Side-chain choices for a minibinder against a DUF6841 protein

This site on the DUF6841 domain-containing protein from Actinomycetes offers a binder little to grip. Its helical surface is rich in alanine, whose methyl group gives little area to bury, and it includes two arginines, with an aspartate and a leucine on a nearby loop. A binder has to cover small nonpolar groups while accommodating the charges beside them.

Target sequence: MQAEPGSEGQREGRKMPEKLTSPDLIEAHTEFSDWFTDQYMPAFISAVGGATDPAFISGYWGSPLWVGNDLGPITLAETDEDVVRAFTAMTARLHAAGYADSVVLDRRTVVFNRDGAAIDSLWSRRRGDGSEIERVAVHFVVARRADGIRVVTFETHATDAETLDAVWPVIKG

The starting design is a helical minibinder of 76 residues: MPSEEERREAREKLRREMDEMADYIREVLEEDPDDPEARRFARYILDGAIDRVRMAARRFGIGEEEYVEILREAVG

Here is the predicted structure of the unmutated complex.
Amino acid sequence: MQAEPGSEGQREGRKMPEKLTSPDLIEAHTEFSDWFTDQYMPAFISAVGGATDPAFISGYWGSPLWVGNDLGPITLAETDEDVVRAFTAMTARLHAAGYADSVVLDRRTVVFNRDGAAIDSLWSRRRGDGSEIERVAVHFVVARRADGIRVVTFETHATDAETLDAVWPVIKG
Amino acid sequence: MPSEEERREAREKLRREMDEMADYIREVLEEDPDDPEARRFARYILDGAIDRVRMAARRFGIGEEEYVEILREAVG
């Protein structure tokens, strides 16, 4: 049964993404979005700031983890130890550059199915004097696994953009 | 192929980054250079920095030796 009285553009000209037409996908969207906002972001920002044992990251970045960036093709972190090492190298680079804080400037979630989503976020990583070390768009593929929600792939791109739509517009082919 | 200008800019940026990483490694080891935890952490930093040097060297067609030496000297 489905009966959805409020399904038609109730929200008038602006509405939920067209892809989210079933209760399961709407629920998944909420769960993945809340996981990112309420769990991942605070934990990550705190850890990069030096308050947390880097091993915590294996509860958020799942092995095997595929990692891509502007310097080359995607590579694989096969084990949790590889994941912790990758995280440690990244946080060390930020520390060496004077890292003090992050602001997430933009964010969007696209649900694939009950157990998988993409979460994009635009990060401004900043020094204590407020200057920006770097701005990076981050594309996560996240999965619901037996051990919880985990990032299983990510791609990053350095940018000056102010929104995700500017850095990663949808281009239909 | 990267232009000569692109290669020069990549070398300058990479040198700055690796000098900063080397300074951080020395800071990590400052209180007790023989502390096993500090040395393990410094090794993680070193390995990640070397990986970054290798990727940039491949991407921009530049040598890596200068940068690796700076990093290794910081570990001792």
């Amino acid at each position: 049964m489905q009966a959805e009285p409020g399904s038609e553009g109730q929200r008038e000209g602006r509405k939920m993404p067209e892809k989210l037409t079933s209760p399961d996908l709407i629920e998944a969207h909420t769960e993945f979005s809340d996981w990112f906002t309420d769990q991942y972001m605070p934990a990550f920002i705190s850890a990069v700031g030096g308050a947390t044992d880097p091993a915590f990251i294996s509860g958020y970045w799942g092995s095997p983890l595929w990692v891509g960036n502007d310097l080359g093709p995607i590579t694989l972190a096969e084990t949790d130890e590889d994941v912790v090492r990758a995280f440690t190298a990244m946080t060390a680079r930020l520390h060496a550059a004077g890292y003090a804080d992050s602001v997430v400037l933009d964010r969007r979630t696209v649900v694939f199915n009950r157990d998988g989503a993409a979460i994009d976020s635009l990060w401004s990583r900043r020094r204590g004097d407020g200057s920006e070390i770097e701005r990076v768009a981050v594309h996560f593929v996240v999965a619901r696994r037996a051990d919880g929600i985990r990032v299983v792939t990510f791609e990053t791109h350095a940018t000056d953009a102010e929104t995700l739509d500017a850095v990663w517009p949808v281009i239909k082919g | 192929m990267p232009s000569e200008e692109e290669r020069r800019e990549a070398r300058e940026k990479l040198r700055r980054e690796m000098d900063e990483m080397a300074d951080y490694i020395r800071e990590v080891l400052e209180e007790d250079p023989d502390d096993p935890e500090a040395r393990r952490f410094a090794r993680y930093i070193l390995d990640g920095a070397i990986d970054r040097v290798r990727m940039a060297a491949r991407r921009f067609g530049i040598g890596e030796e200068e940068y690796v030496e700076i990093l290794r000297e910081a570990v001792g």

All structures and binding effects here are model predictions, and experiments might show otherwise. Each round alters the parent sequence, meaning the best design so far, and is judged against it.

Round 1 makes the replacement Y24H in the binder's first helix, where Tyr24 lies against the target's Ala92, His95 and Ala96. The variant comes out far behind in the prediction and has no reliable placement on the target. The smaller, more polar ring probably covers this patch less well.

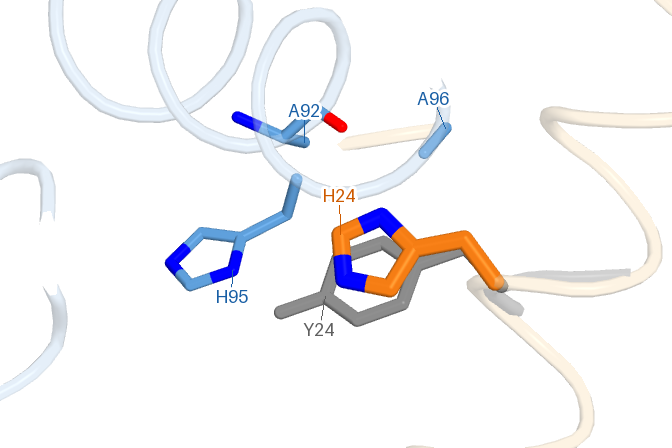
Y24H laid onto the parent's pose, with the old side chain gray, the new one orange, and target residues Ala92, His95 and Ala96 blue. These views use one predicted model apiece and draw its polar contacts as dashes; only those that persist from model to model count as bonds in the text.

In round 2, R59N replaces a second-helix arginine that hydrogen-bonds to the backbone of target Asp70. This is predicted to weaken binding, and the pose becomes uncertain. Asparagine may be too short to reach the loop.

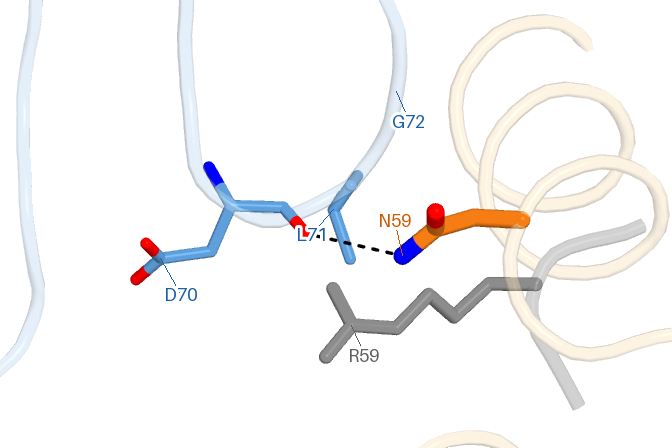
R59N with target Asp70, Leu71 and Gly72.

Round 3 combines G48K+M55E on the second helix, where Gly48 grazes target Ala89 and Met55 rests on target Leu71. The calculation strongly disfavors the pair and settles on no dependable complex. Lysine could crowd a close approach, or glutamate could be a poor neighbor for leucine, but the effects cannot be separated.

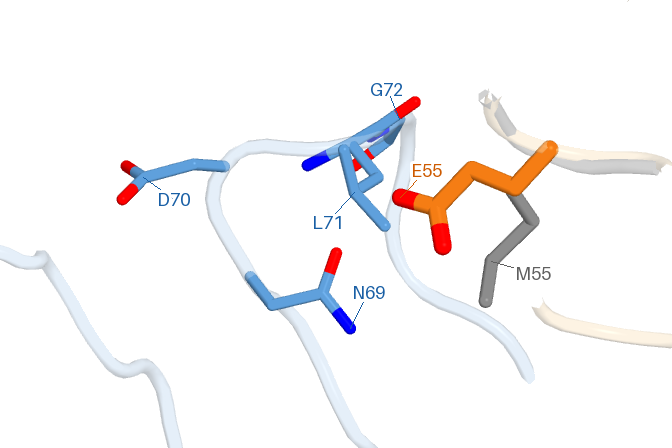
M55E laid onto the parent's pose, with target Asn69, Asp70, Leu71 and Gly72.

Round 4 tries I45F+R52F. In the parent sequence, Ile45 contacts target Ala92, while Arg52 lies against target Leu71 and Arg93, close to the latter's positive charge. The variant is expected to be a much weaker binder. Its placement is unclear, and either new ring might be too bulky for its surroundings.

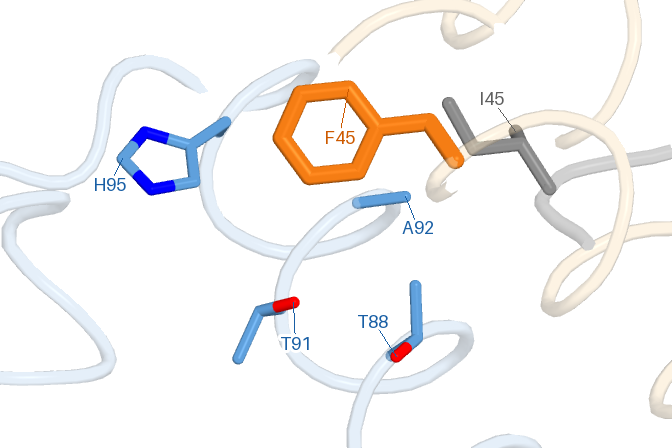
I45F with target Thr88, Thr91, Ala92 and His95.

R58E, in round 5, reverses the charge of a second-helix residue that has no persistent contact with the target. It comes out behind in the prediction, without a well-defined pose. The contacts do not explain why.

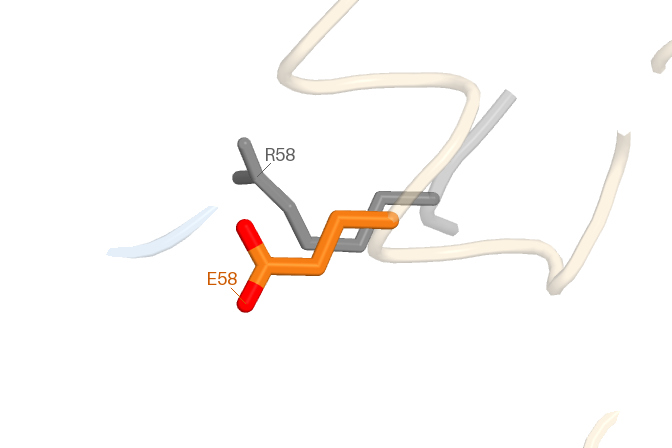
R58E, with no target residue near enough to be drawn.

Round 6 introduces Y44L, where the binder's tyrosine sits against target Arg85 and Thr88. The replacement is predicted to strengthen binding and enters the parent sequence. Leu44 keeps the contact with Thr88, suggesting that a compact nonpolar side chain fits here more comfortably than a phenol ring.

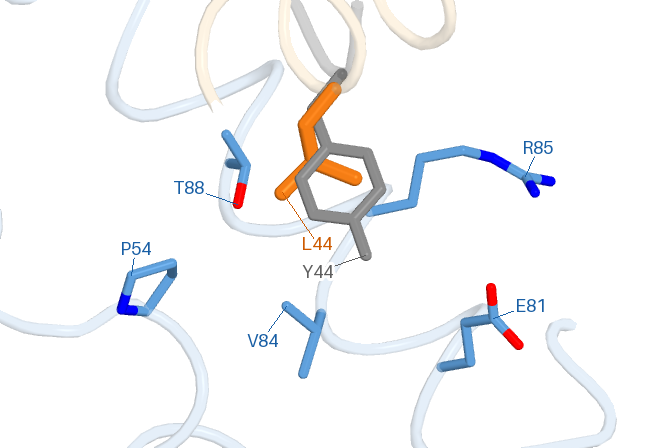
Y44L with target Pro54, Glu81, Val84, Arg85 and Thr88.

In round 7, E17K changes a first-helix glutamate that only brushes target Arg93. Binding is predicted to weaken sharply, and no trustworthy pose emerges. Charges act without close packing, so lysine may turn an attraction to Arg93 into repulsion.

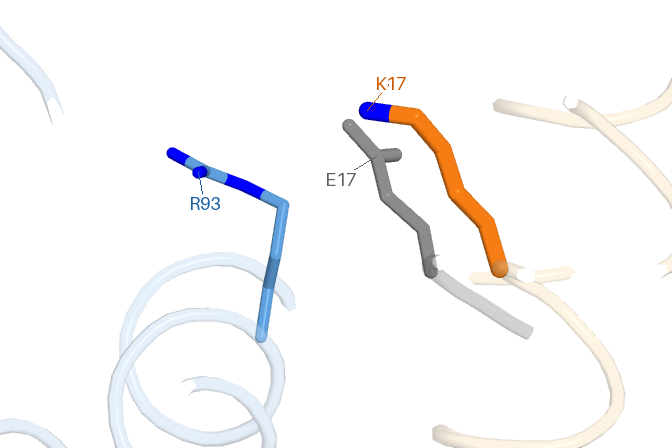
E17K with target Arg93.

Round 8 pairs M21L+A56V. The binder's Met21 contacts target Ala92 and Arg93, and its Ala56 just reaches target Leu71. The calculation favors the pair, and both are carried forward. Leu21 adds Ala96 to the contacts methionine made, and Val56 settles against Leu71, which binder Arg52 no longer touches. Better nonpolar coverage at either position could account for the gain.

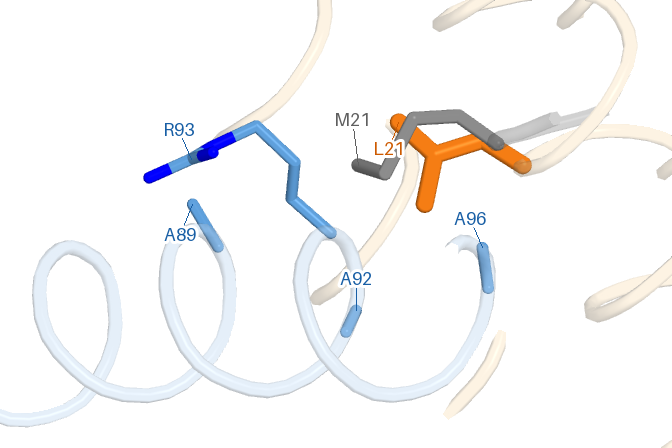
M21L with target Ala89, Ala92, Arg93 and Ala96.

Round 9 tests R52V, removing the binder arginine that lies along target Arg93 despite their like charges. This is predicted to impair binding severely. Val52 makes no lasting contact, and binder Glu20 and Leu21 both lose target Ala96. The long side chain's packing seems to outweigh any repulsion it brings.

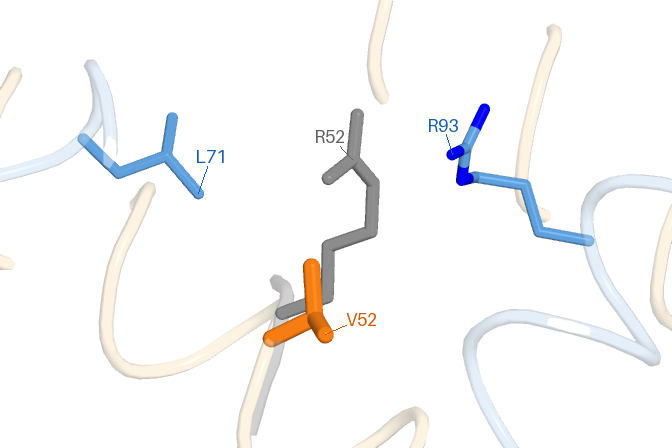
R52V with target Leu71 and Arg93.

E20L+D47E follows in round 10, with Glu20 resting on target Ala96 and Asp47 skimming target Arg85. The variant comes out ahead in the prediction and becomes the parent sequence. Leu20 still meets Ala96, and Glu47 remains at the fringe of Arg85. Removing a charge beside alanine may help, though neither replacement is tested alone.

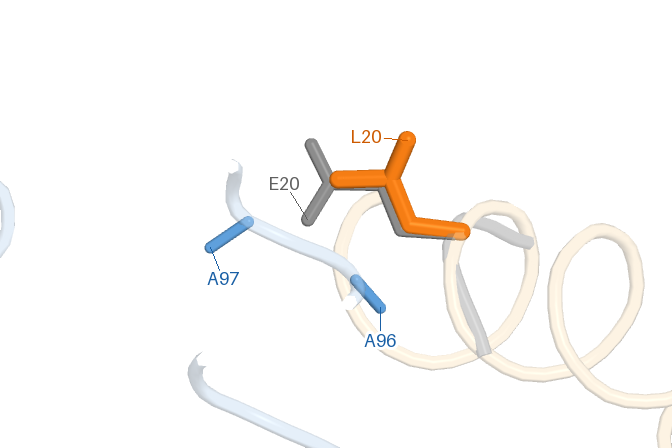
E20L with target Ala96 and Ala97.

Round 11 applies L20V to the leucine now lying on target Ala96. A much weaker binder is expected, and its position on the target is unresolved. Valine branches next to the backbone, which may suit the helix poorly and limit its reach.

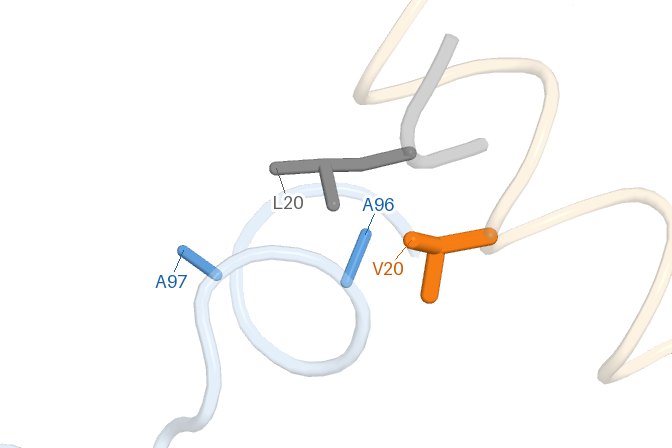
L20V with target Ala96 and Ala97.

Round 12 makes F41K+R52F, where Phe41 covers target Thr88 and Arg52 adjoins target Arg93. The pair is heavily disfavored by the calculation. Phe52 contacts Leu71 and Arg93, but Lys41 leaves Thr88 and only grazes target Gly50, while binder Leu21 loses target Ala96. Uncovering Thr88 is a plausible cause, although Phe52 may share the blame.

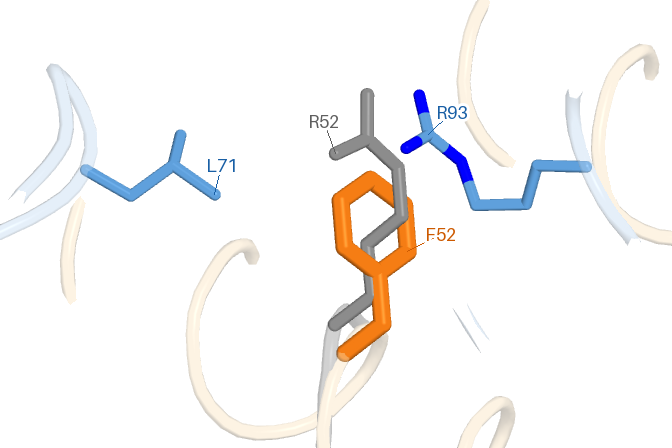
R52F with target Leu71 and Arg93.

In round 13, L20N puts a small amide in place of the leucine on target Ala96. It is predicted to improve binding and joins the parent sequence. Asn20 touches the same alanine, so the contacts leave the gain unexplained, but the position apparently does not require a hydrophobic residue.

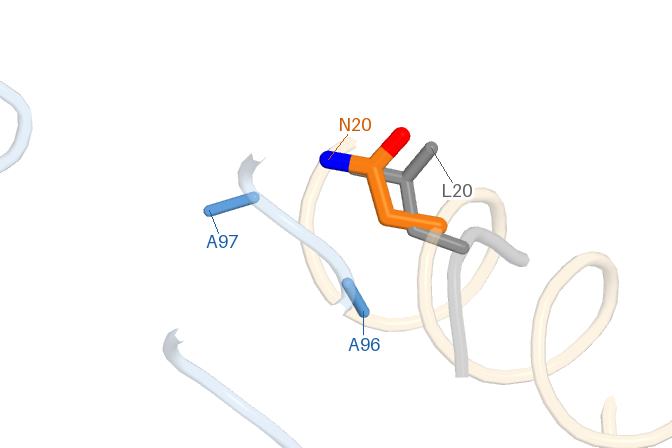
L20N with target Ala96 and Ala97.

Round 14 tries Y24R at the tyrosine covering target Ala92, His95 and Ala96. The prediction puts it far behind, with no reliable binding geometry. A flexible, charged chain is probably a poor substitute for a ring over these methyl groups.

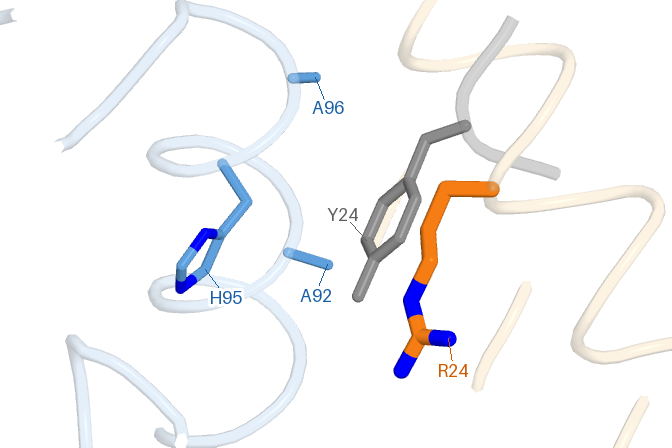
Y24R with target Ala92, His95 and Ala96.

Round 15, N20E+L21M, restores two starting residues where Asn20 touches target Ala96 and Leu21 touches target Ala92, Arg93 and Ala96. The combination is predicted to weaken binding greatly. Glu20 and Met21 keep the same partners, so the contacts offer no explanation. Glutamate's charge or methionine's flexibility might be responsible.

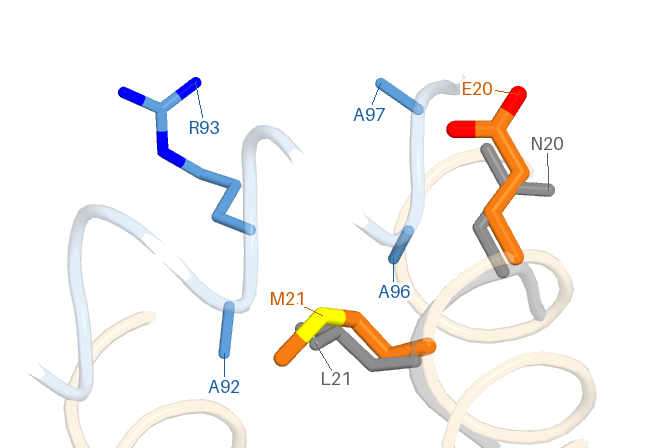
N20E+L21M with target Ala92, Arg93, Ala96 and Ala97.

R52E, in round 16, reverses the charge of the binder arginine lying against target Arg93. The variant is expected to be a far weaker binder. Although a salt bridge looks possible on paper, no convincing complex forms. As with valine, the shorter side chain may fail to replace arginine's packing.

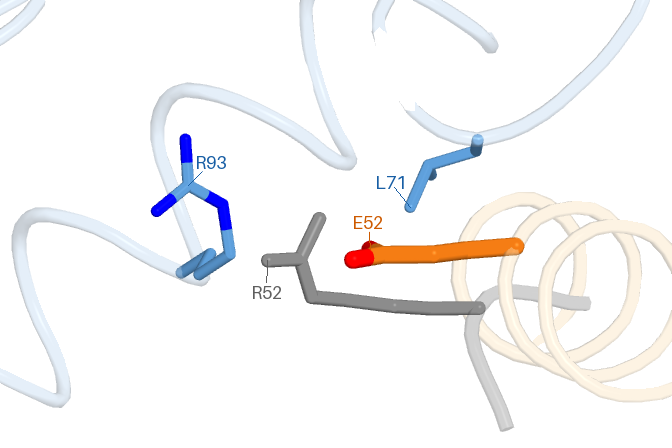
R52E with target Leu71 and Arg93.

Round 17 enlarges the ring over target Ala92, His95 and Ala96 with Y24W. The calculation disfavors it by a wide margin and leaves the pose in doubt. Aromatic character alone seems insufficient, and the indole may be too large for the space.

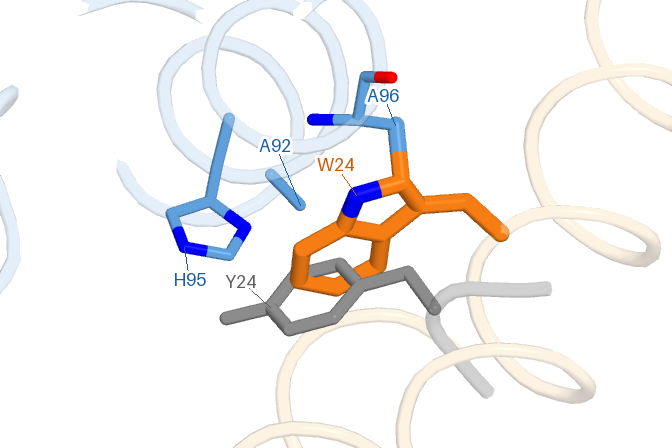
Y24W with target Ala92, His95 and Ala96.

Round 18 combines Y24I+L44E. Tyr24 occupies the same patch, and Leu44 in this parent sequence leans on target Arg85. The pair is predicted to impair binding substantially, and the binder cannot be placed with confidence. Losing the ring, charging a nonpolar contact, or both could be the cause.

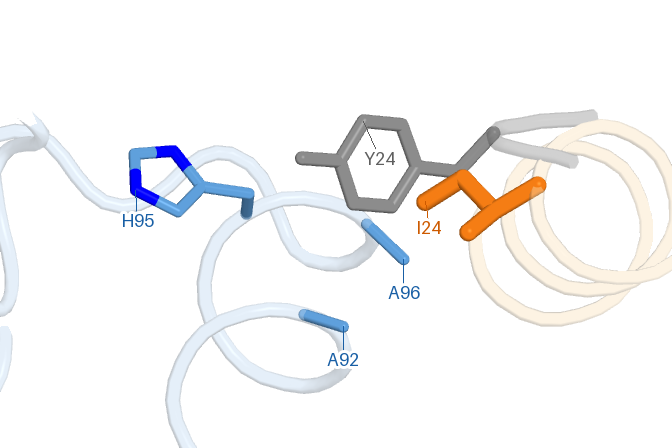
Y24I with target Ala92, His95 and Ala96.

The best design overall is that of round 13, which carries E20N+M21L+Y44L+D47E+A56V. It comes out far ahead of the start in the prediction, and its interface is modelled with confidence.

Its sequence is: MPSEEERREAREKLRREMDNLADYIREVLEEDPDDPEARRFARLILEGAIDRVRMVARRFGIGEEEYVEILREAVG

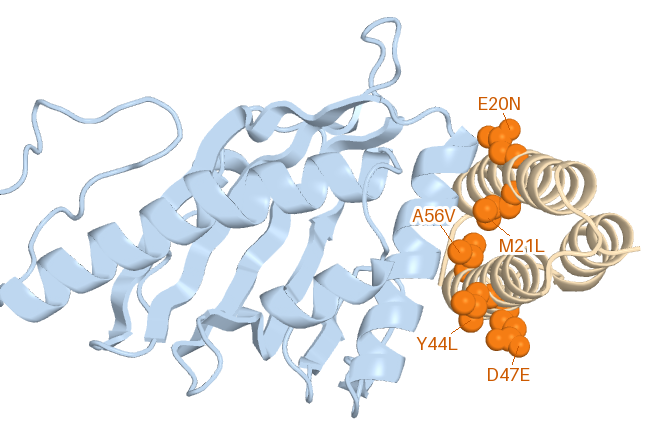
The whole final complex, with the target pale blue, the binder pale orange, and side chains that differ from the start as orange spheres.

The predictions favor a binder that covers the target's alanine patch with closely fitting, uncharged side chains. On the binder's first helix, Tyr24 spans target Ala92, His95 and Ala96, and is strongly preferred to histidine, arginine or tryptophan. Leu21 and Asn20 together are preferred to methionine and glutamate. At position 20, asparagine ranks above leucine and valine far below it.

On the second helix, the favored design puts Phe41 on target Thr88, Ile45 on target Ala92, and leucine rather than tyrosine at position 44, by target Arg85. Binder Met55, Val56 and Arg59 gather around target Leu71. The evidence for positions 21, 41, 45, 55 and 56 comes only from paired replacements, so their individual needs are less certain.

The calculation also favors keeping binder Arg52 against target Arg93 despite their like charges. It argues against shortening the arginines at binder positions 52 and 59, reversing the charges at 17, 52 or 58, and, more tentatively, introducing charges at 41, 44, 48 or 55.